Shaping a minibinder against a DNA polymerase beta-like domain

The target is a DNA polymerase beta-like N-terminal domain-containing protein from Nitrospiraceae, possibly just one domain of it: MPIHTADIALVFDEIADLLEIQGANVFRVRAYRNAARTLRDLGREMSAMVETYENLAALPGIGKDLAGKIQEIVQHGSEAILEEYRKGIPRGGN

The starting design is a 91-residue minibinder: GLRRLARAFLRVARADPRARRVRRRLRRLRRAYRRGELPSRNVYADRLLDLYIALQRIDPTMPEFAAAGDAYDALVGGESLVDDDDDDDDD

Backbone model:
């Protein structure tokens, strides 16, 4: 089953929710929410853009880190990324 | 932190005439923040995120934008919004 751009946007909103609950700084939370909005407004499928090697980091509010996450989700699904954030990582890495 | 981010954005905005309006917005924003005229650090962070998008729309392939992107990615990845005290002389 192909991953649609809207599915990736939902994943980014879920990550933003998890980060907010975990006390992450506002910049991180807003970056993921803005990225989700960019994806919902795009009107194109990320799977197609990944396959043609388009520069995802040129999309509004998408940096290299989020572009890499989009590529991972398209290629490998969202389970590993969501598991990572659901476990919670304390600030400072302890 | 946010100070490092704003400095990286200023380097981009100085490098390209198309970014003159973004440069003015950034200088005014930085001044307002240093003078305590913004309601919070969160407001400053939100404004800087808007300016990142504005710079990105001009030309994200500029060499100077790579450093701005690195600073943006660091904050998205969890770097503290608060800069270390060793940066006081840079403002």
């Amino acid at each position: 089953m192909p991953i649609h751009t809207a599915d990736i946007a939902l994943v980014f909103d879920e990550i933003a929710d998890l980060l907010e609950i975990q006390g992450a700084n506002v910049f991180r939370v807003r970056a993921y929410r803005n990225a989700a909005r960019t994806l919902r407004d795009l009107g194109r499928e990320m799977s197609a853009m990944v396959e043609t090697y388009e520069n995802l980091a040129a999309l509004p509010g998408i940096g290299k880190d989020l572009a890499g996450k989009i590529q991972e989700i398209v290629q490998h699904g969202s389970e590993a990324i969501l598991e990572e954030y659901r476990k919670g990582i304390p600030r400072g890495g302890n | 932190g946010l100070r490092r981010l704003a400095r990286a954005f200023l380097r981009v905005a100085r490098a390209d005439p198309r970014a003159r309006r973004v440069r003015r917005r950034l200088r005014r924003l930085r001044r307002a923040y240093r003078r305590g005229e913004l309601p919070s650090r969160n407001v400053y962070a939100d404004r800087l995120l808007d300016l990142y998008i504005a710079l990105q729309r001009i030309d994200p392939t500029m060499p100077e934008f790579a450093a701005a992107g690195d600073a943006y990615d660091a904050l998205v990845g969890g770097e503290s919004l608060v800069d270390d005290d060793d940066d006081d002389d840079d403002d």

The site combines a helical stretch of the target, bearing Val26, Phe27, Arg28 and Arg30, with a loop from Leu59 to Gly63 and the neighbouring Lys64 and Asp65. The binder meets it mainly through its third and fourth helices. Nothing here comes from experiment: all structures and binding effects are computed predictions. Every substitution is in the binder, and each variant is compared with the template, the best design up to that point.

Binder Asp46, in helix 3, forms a salt bridge with target Arg30, while Gly77, in helix 4, grazes target Arg28. Is p.Asp46Glu with p.Gly77Asn an improvement? No, predicted binding is on par, and the template stays. Glu46 keeps the bridge and reaches target Val26, while Asn77 only brushes target Arg28 and Asp65. The chemistry probably changes too little to matter.

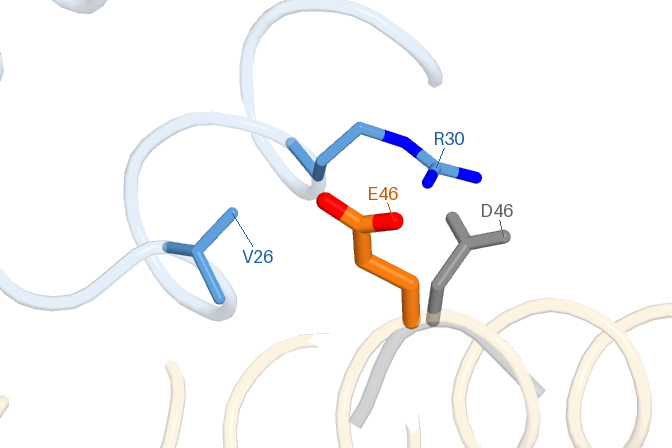
The p.Asp46Glu substitution beside target Val26 and Arg30, with the old side chain gray, the new one orange and target residues blue. Here and below, any dashes link polar atoms that lie close in one sampled model; the text follows the consensus of the predictions, so the two can differ.

Binder Leu5, in helix 1, and Tyr72, in helix 4, both lie against target Phe27; Tyr72 also touches target Gly63 and hydrogen-bonds to the Gly61 backbone. What is the effect of p.Leu5Ile with p.Tyr72Leu? Very unfavourable: predicted binding suffers greatly, and both are dropped. Ile5 loses its hold and Leu72 only skims the surface, outweighing, it seems, new contacts elsewhere. Weaker packing around target Phe27 is a plausible cause, though neither substitution is isolated.

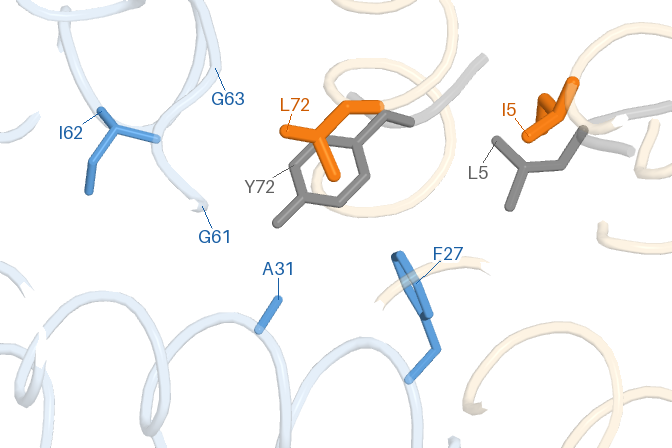
The p.Tyr72Leu and p.Leu5Ile substitutions with target Phe27, Ala31 and Gly61 to Gly63.

Binder Phe9, in helix 1, has no lasting contact with the target, and Asn42, in helix 3, rests against target Val26. Would p.Phe9Met with p.Asn42Asp tighten or loosen the grip? Tighten it, the prediction says, and this variant becomes the template. Neither position changes partners. Elsewhere, binder Asp50 gains a salt bridge to target Arg30, while some contacts along the target's Ile62 to Asp65 disappear. The benefit may be indirect and cannot be assigned to either substitution.

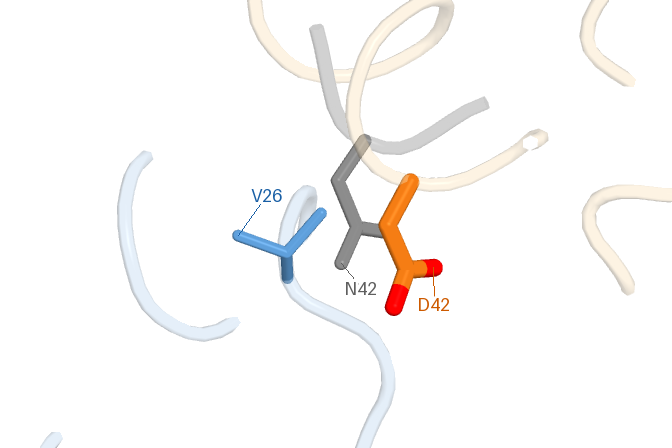
The p.Asn42Asp substitution beside target Val26.

Binder Leu5 touches target Phe27, and Leu49, in helix 3, spans target Phe27, Arg30 and Ala31. Does p.Leu5Phe with p.Leu49Ile improve on the template? No, modelled binding is about equal, and neither is kept. Both new residues still meet target Phe27, although Ile49 misses Ala31. Some reshaping seems tolerable while that ring stays covered.

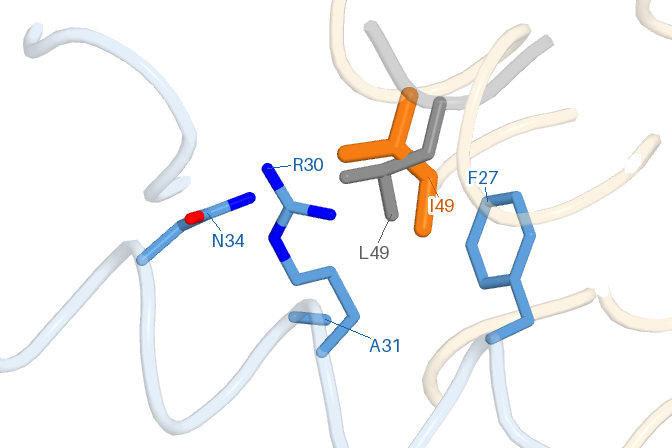
The p.Leu49Ile substitution with target Phe27, Arg30, Ala31 and Asn34.

Binder Gly69, in helix 4, makes no consistent contact with the target. How does p.Gly69Arg affect binding? Unfavourably: predicted binding suffers, so glycine stays. The arginine puts a positive charge close to target Lys64, and repulsion between them is the likely cost.

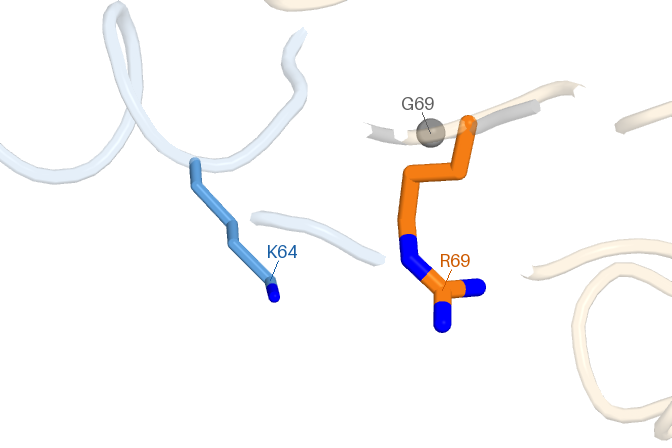
The p.Gly69Arg substitution near target Lys64.

Binder Ala45, in helix 3, sits against target Phe27, and Gly77 lightly touches target Arg28 and Asp65. Would p.Ala45Trp with p.Gly77Tyr strengthen or weaken the hold? Weaken it greatly, by prediction, and the pair is discarded. No reliable bound arrangement emerges, so new contacts cannot be read. Large rings replacing tiny residues may crowd the interface at either position or both.

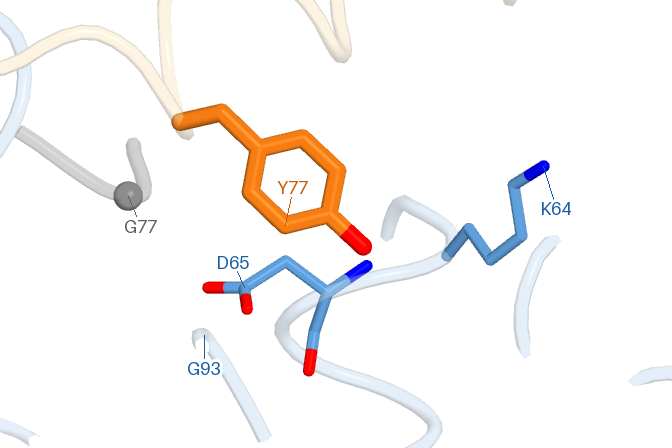
The p.Gly77Tyr substitution with target Lys64, Asp65 and Gly93.

Binder Asp46 still pairs its charge with target Arg30. Is p.Asp46Val an improvement? Yes, predicted binding improves, and this variant is the new template. Valine gives up the salt bridge and nestles against target Val26. Glutamate also reached that residue without an evident gain, so a compact nonpolar side chain may be what suits this spot. Exposed salt bridges often contribute little, because water competes for both charges.

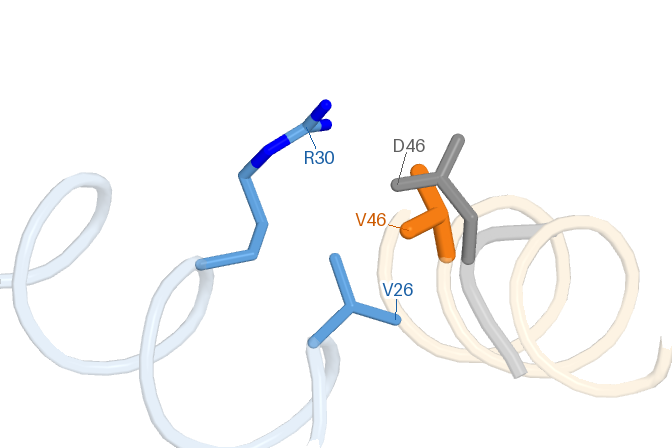
The p.Asp46Val substitution with target Val26 and Arg30.

Binder Arg41, in helix 3, does not engage the target. What does p.Arg41Ile do to binding? The computed effect is neutral, and the template is unchanged. Isoleucine finds no partner either, so the position is probably too remote to contribute.

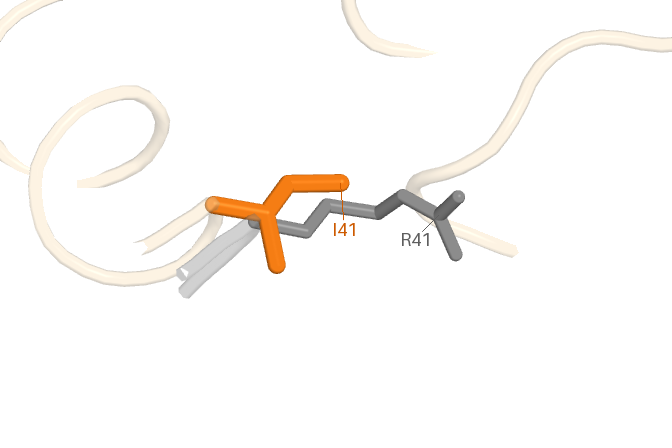
The p.Arg41Ile substitution, with no target residue close enough to draw.

Binder Gly78, in the loop after helix 4, brushes target Arg28. Would p.Gly78Asp tighten or loosen the grip? Probably neither: predicted binding is similar, and glycine remains. Asp78 does form a salt bridge with target Arg28, but the cost of shedding water and restraining a flexible loop may cancel the attraction.

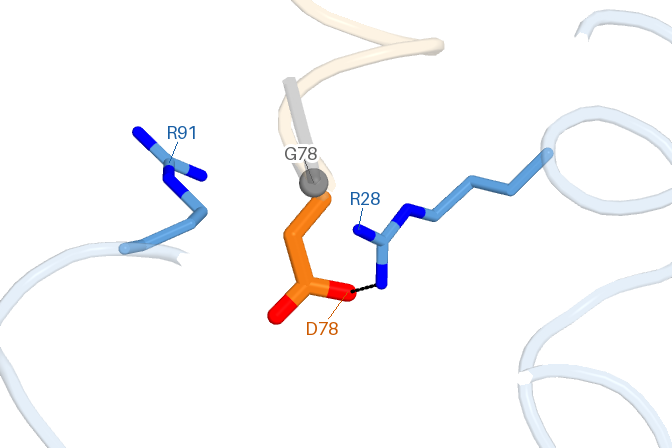
The p.Gly78Asp substitution with target Arg28 and Arg91.

Binder Asp42 touches target Val26, and Leu75, in helix 4, leans on target Phe27. Is p.Asp42Leu with p.Leu75Arg an advance? No, it is a large predicted step backward, and neither is retained. The binder has no dependable placement on the target. Forcing a charge into the nonpolar cluster around target Phe27 could explain this, but Leu42 may share the blame.

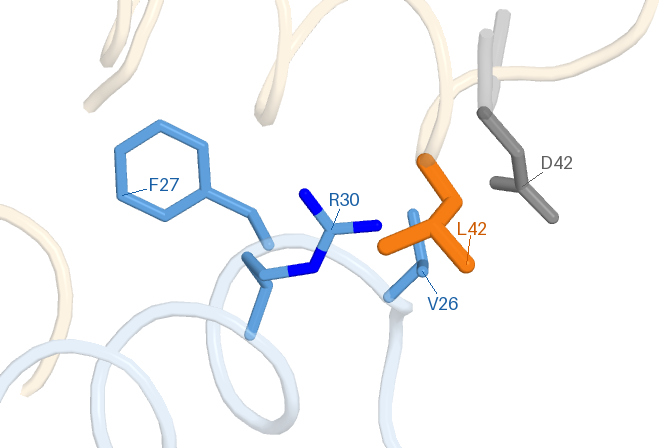
The p.Asp42Leu substitution with target Val26, Phe27 and Arg30, the variant overlaid on the template's pose.

Binder Asp73, in helix 4, touches target Gly63 and Lys64 and hydrogen-bonds to the Lys64 backbone. What is the effect of p.Asp73Asn? Neutral: predicted binding is essentially unaltered, and aspartate stays. Asn73 bonds to the backbone of target Lys64 and Asp65, suggesting that a short polar side chain matters more here than charge.

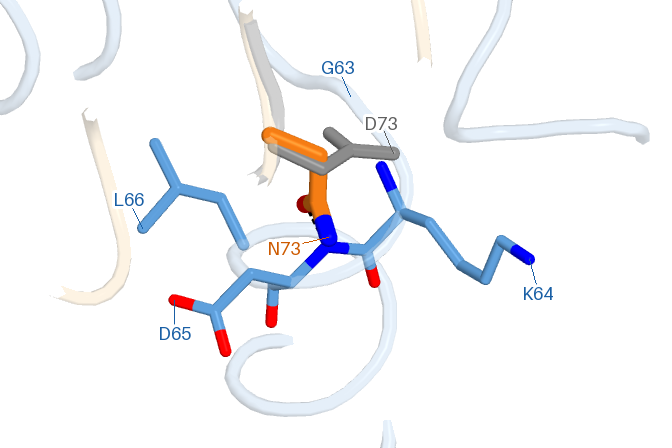
The p.Asp73Asn substitution with target Gly63, Lys64, Asp65 and Leu66.

Binder Ile53, in helix 3, fits against target Asn34 and Gly61. Would p.Ile53Phe strengthen or weaken the hold? Weaken it sharply, according to the prediction, so isoleucine is kept. Phe53 touches the same residues, but binder Leu49 loses target Ala31, Gln56 loses its bond to target Leu59, and Arg57 loses target Pro60. The larger ring probably props the surfaces apart.

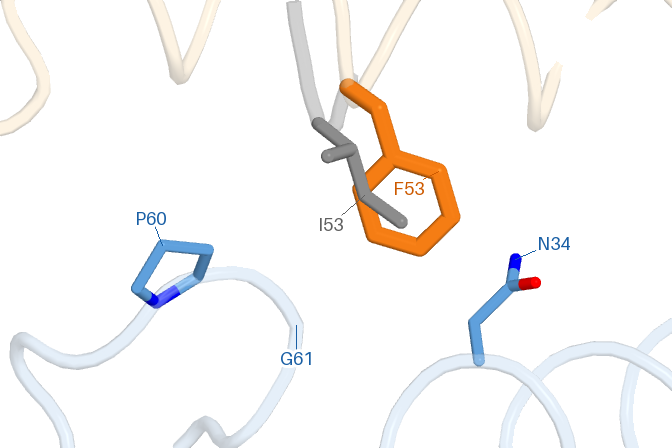
The p.Ile53Phe substitution with target Asn34, Pro60 and Gly61.

Binder Asp42 lies beside target Val26. Is p.Asp42Asn, which restores the starting residue, an improvement? No, modelled binding is on par, and Asp42 remains. Asparagine makes the same contact, so the charge appears dispensable. This hints that Met9 contributed to the earlier gain, although the template has changed since then.

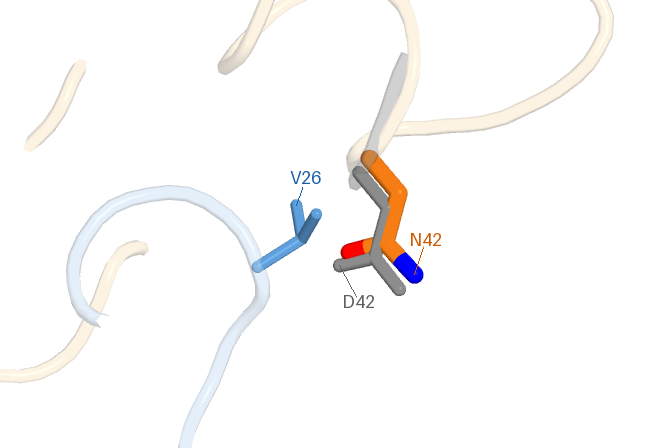
The p.Asp42Asn substitution beside target Val26.

Binder Ala45 meets target Phe27, and Asp73 holds the backbone of target Lys64. How does p.Ala45Ile with p.Asp73Gln affect binding? Unfavourably: predicted binding declines, and both are set aside. Ile45 reaches target Val26 as well as Phe27, but binder Val46 loses Val26 and Leu49 loses target Ala31. Gln73 makes only glancing contact, without the hydrogen bond. Either extra bulk at 45 or extra length at 73 could be responsible.

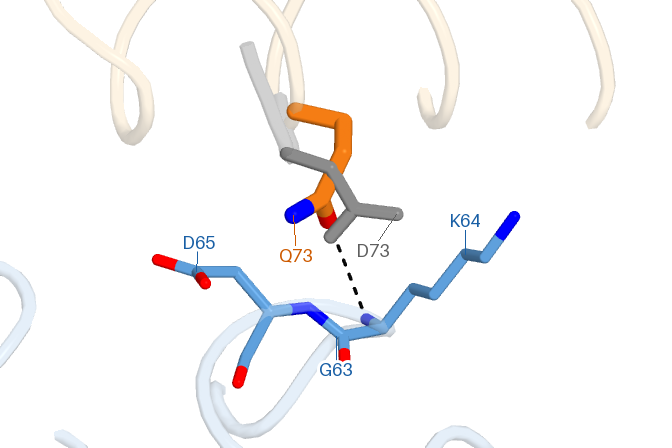
The p.Asp73Gln substitution with target Gly63, Lys64 and Asp65.

Binder Ala54, in helix 3, has no regular target partner, while Tyr72 lies against target Phe27 and Gly61 and hydrogen-bonds to the latter's backbone. Would p.Ala54Gln with p.Tyr72Phe tighten or loosen the grip? The prediction is a tighter grip, and this variant becomes the template. Gln54 stays out of contact, while Phe72 gives up the bond and covers target Phe27, Gly61 and Gly63. Without its hydroxyl, the ring may settle better against these glycines, though an indirect contribution from Gln54 cannot be excluded.

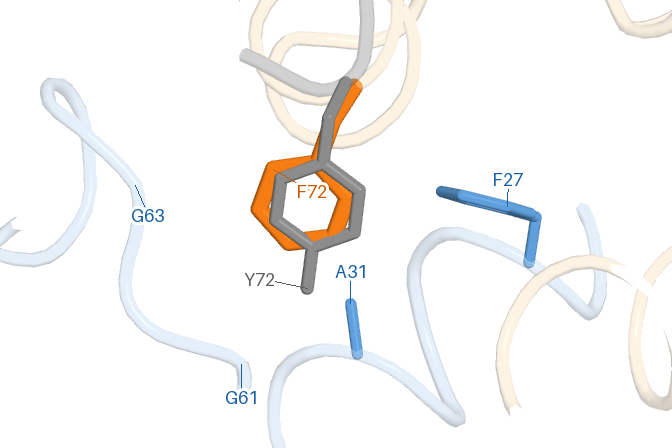
The p.Tyr72Phe substitution with target Phe27, Ala31, Gly61 and Gly63.

Binder Gln56, in helix 3, touches target Pro60 and hydrogen-bonds to the backbone of Ala57, Leu59 and Gly61; binder Phe72 covers target Phe27, Gly61 and Gly63. Is p.Gln56Asn with p.Phe72Tyr an improvement? No, it is a predicted step backward, and the template stands. Asn56 retains only the bond to target Gly61. Tyr72 regains its own bond there but loses target Gly63, and binder Leu49 and Ile53 also shed contacts. Asparagine seems too short to span the loop, but the returning hydroxyl may cost something too.

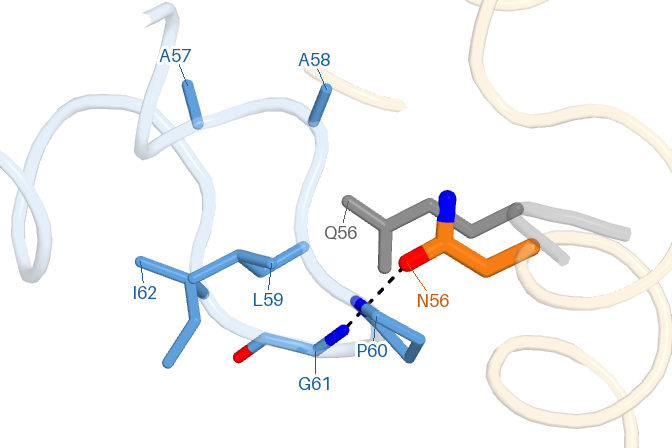
The p.Gln56Asn substitution with target Ala57 through Ile62.

Binder Phe72 again starts out against target Phe27, Gly61 and Gly63. What is the effect of p.Phe72Trp? Unfavourable: computed binding suffers, so phenylalanine stays. Trp72 keeps target Phe27 and Gly61, but both it and binder Asp73 lose Gly63, although Asp73 gains a bond to the target's Asp65 backbone. The double ring is probably too large to sit as snugly.

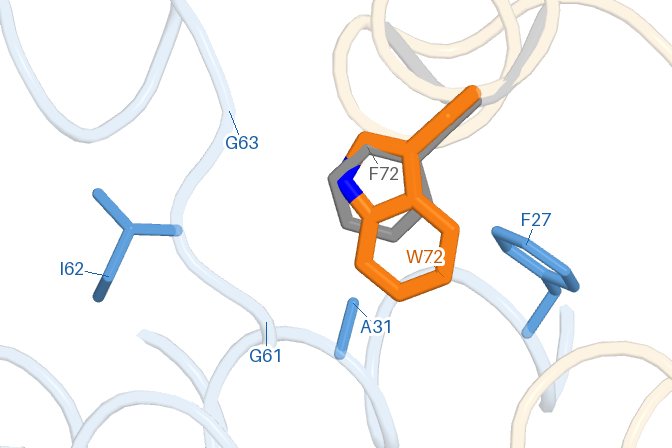
The p.Phe72Trp substitution with target Phe27, Ala31 and Gly61 to Gly63.

Binder Leu81, in the loop after helix 4, touches target Asn25 and Phe27. Would p.Leu81Val strengthen or weaken the hold? Likely neither: predicted binding is much the same, and leucine is retained. The shorter valine reaches only target Asn25, suggesting that this outlying contact with Phe27 adds little.

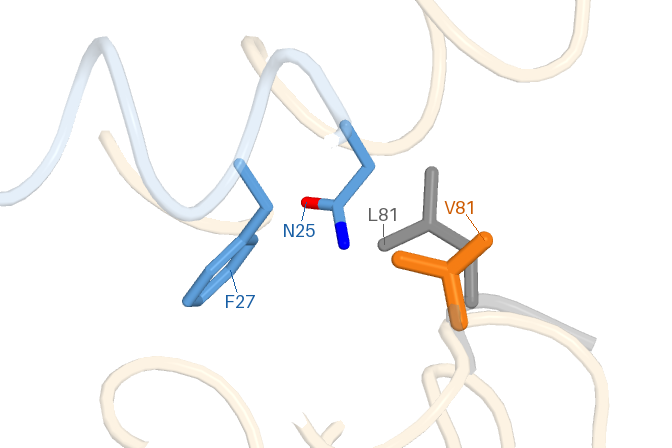
The p.Leu81Val substitution with target Asn25 and Phe27.

The best design overall carries p.Phe9Met, p.Asn42Asp, p.Asp46Val, p.Ala54Gln and p.Tyr72Phe. It is predicted to bind far better than the starting design, with a confidently modelled interface.

Its sequence is: GLRRLARAMLRVARADPRARRVRRRLRRLRRAYRRGELPSRDVYAVRLLDLYIQLQRIDPTMPEFAAAGDAFDALVGGESLVDDDDDDDDD

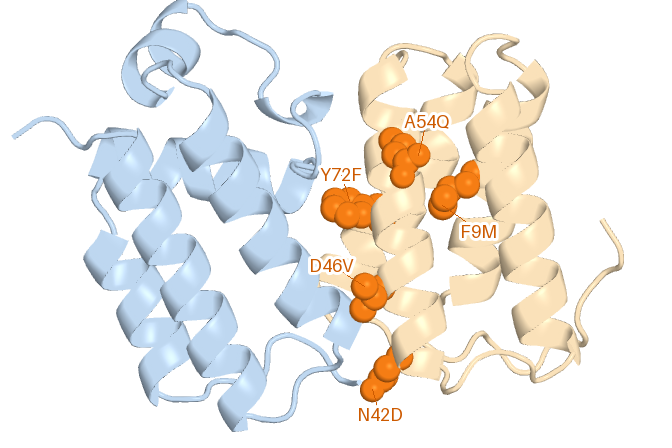
The final complex, with the target pale blue, the binder pale orange and side chains that differ from the start as orange spheres.

The predictions favour a close nonpolar fit around target Phe27, supplied by binder Leu2, Leu5, Ala45, Leu49, Phe72 and Leu75. At binder position 72 they favour phenylalanine, which also covers target Gly61 and Gly63; tryptophan fares worse, as do the paired variants containing leucine or restoring tyrosine. They prefer valine to aspartate at 46, beside target Val26, and isoleucine to phenylalanine at 53, against target Asn34 and Gly61.

For polar contacts, the predictions favour side chains of the right length to reach the target's backbone: glutamine at binder position 56 for target Ala57 to Gly61, and aspartate or asparagine at 73 for target Lys64. Binder positions 41, 42, 78 and 81 tolerate the single substitutions tried, and the salt bridges from 46 and 78 bring no predicted advantage. The predictions argue against a positive charge at 69, near target Lys64, and a bulky ring at 53. Less certainly, since the evidence comes from paired substitutions, they discourage large residues at 45 and 77 and a charge at 75, in the cluster around target Phe27.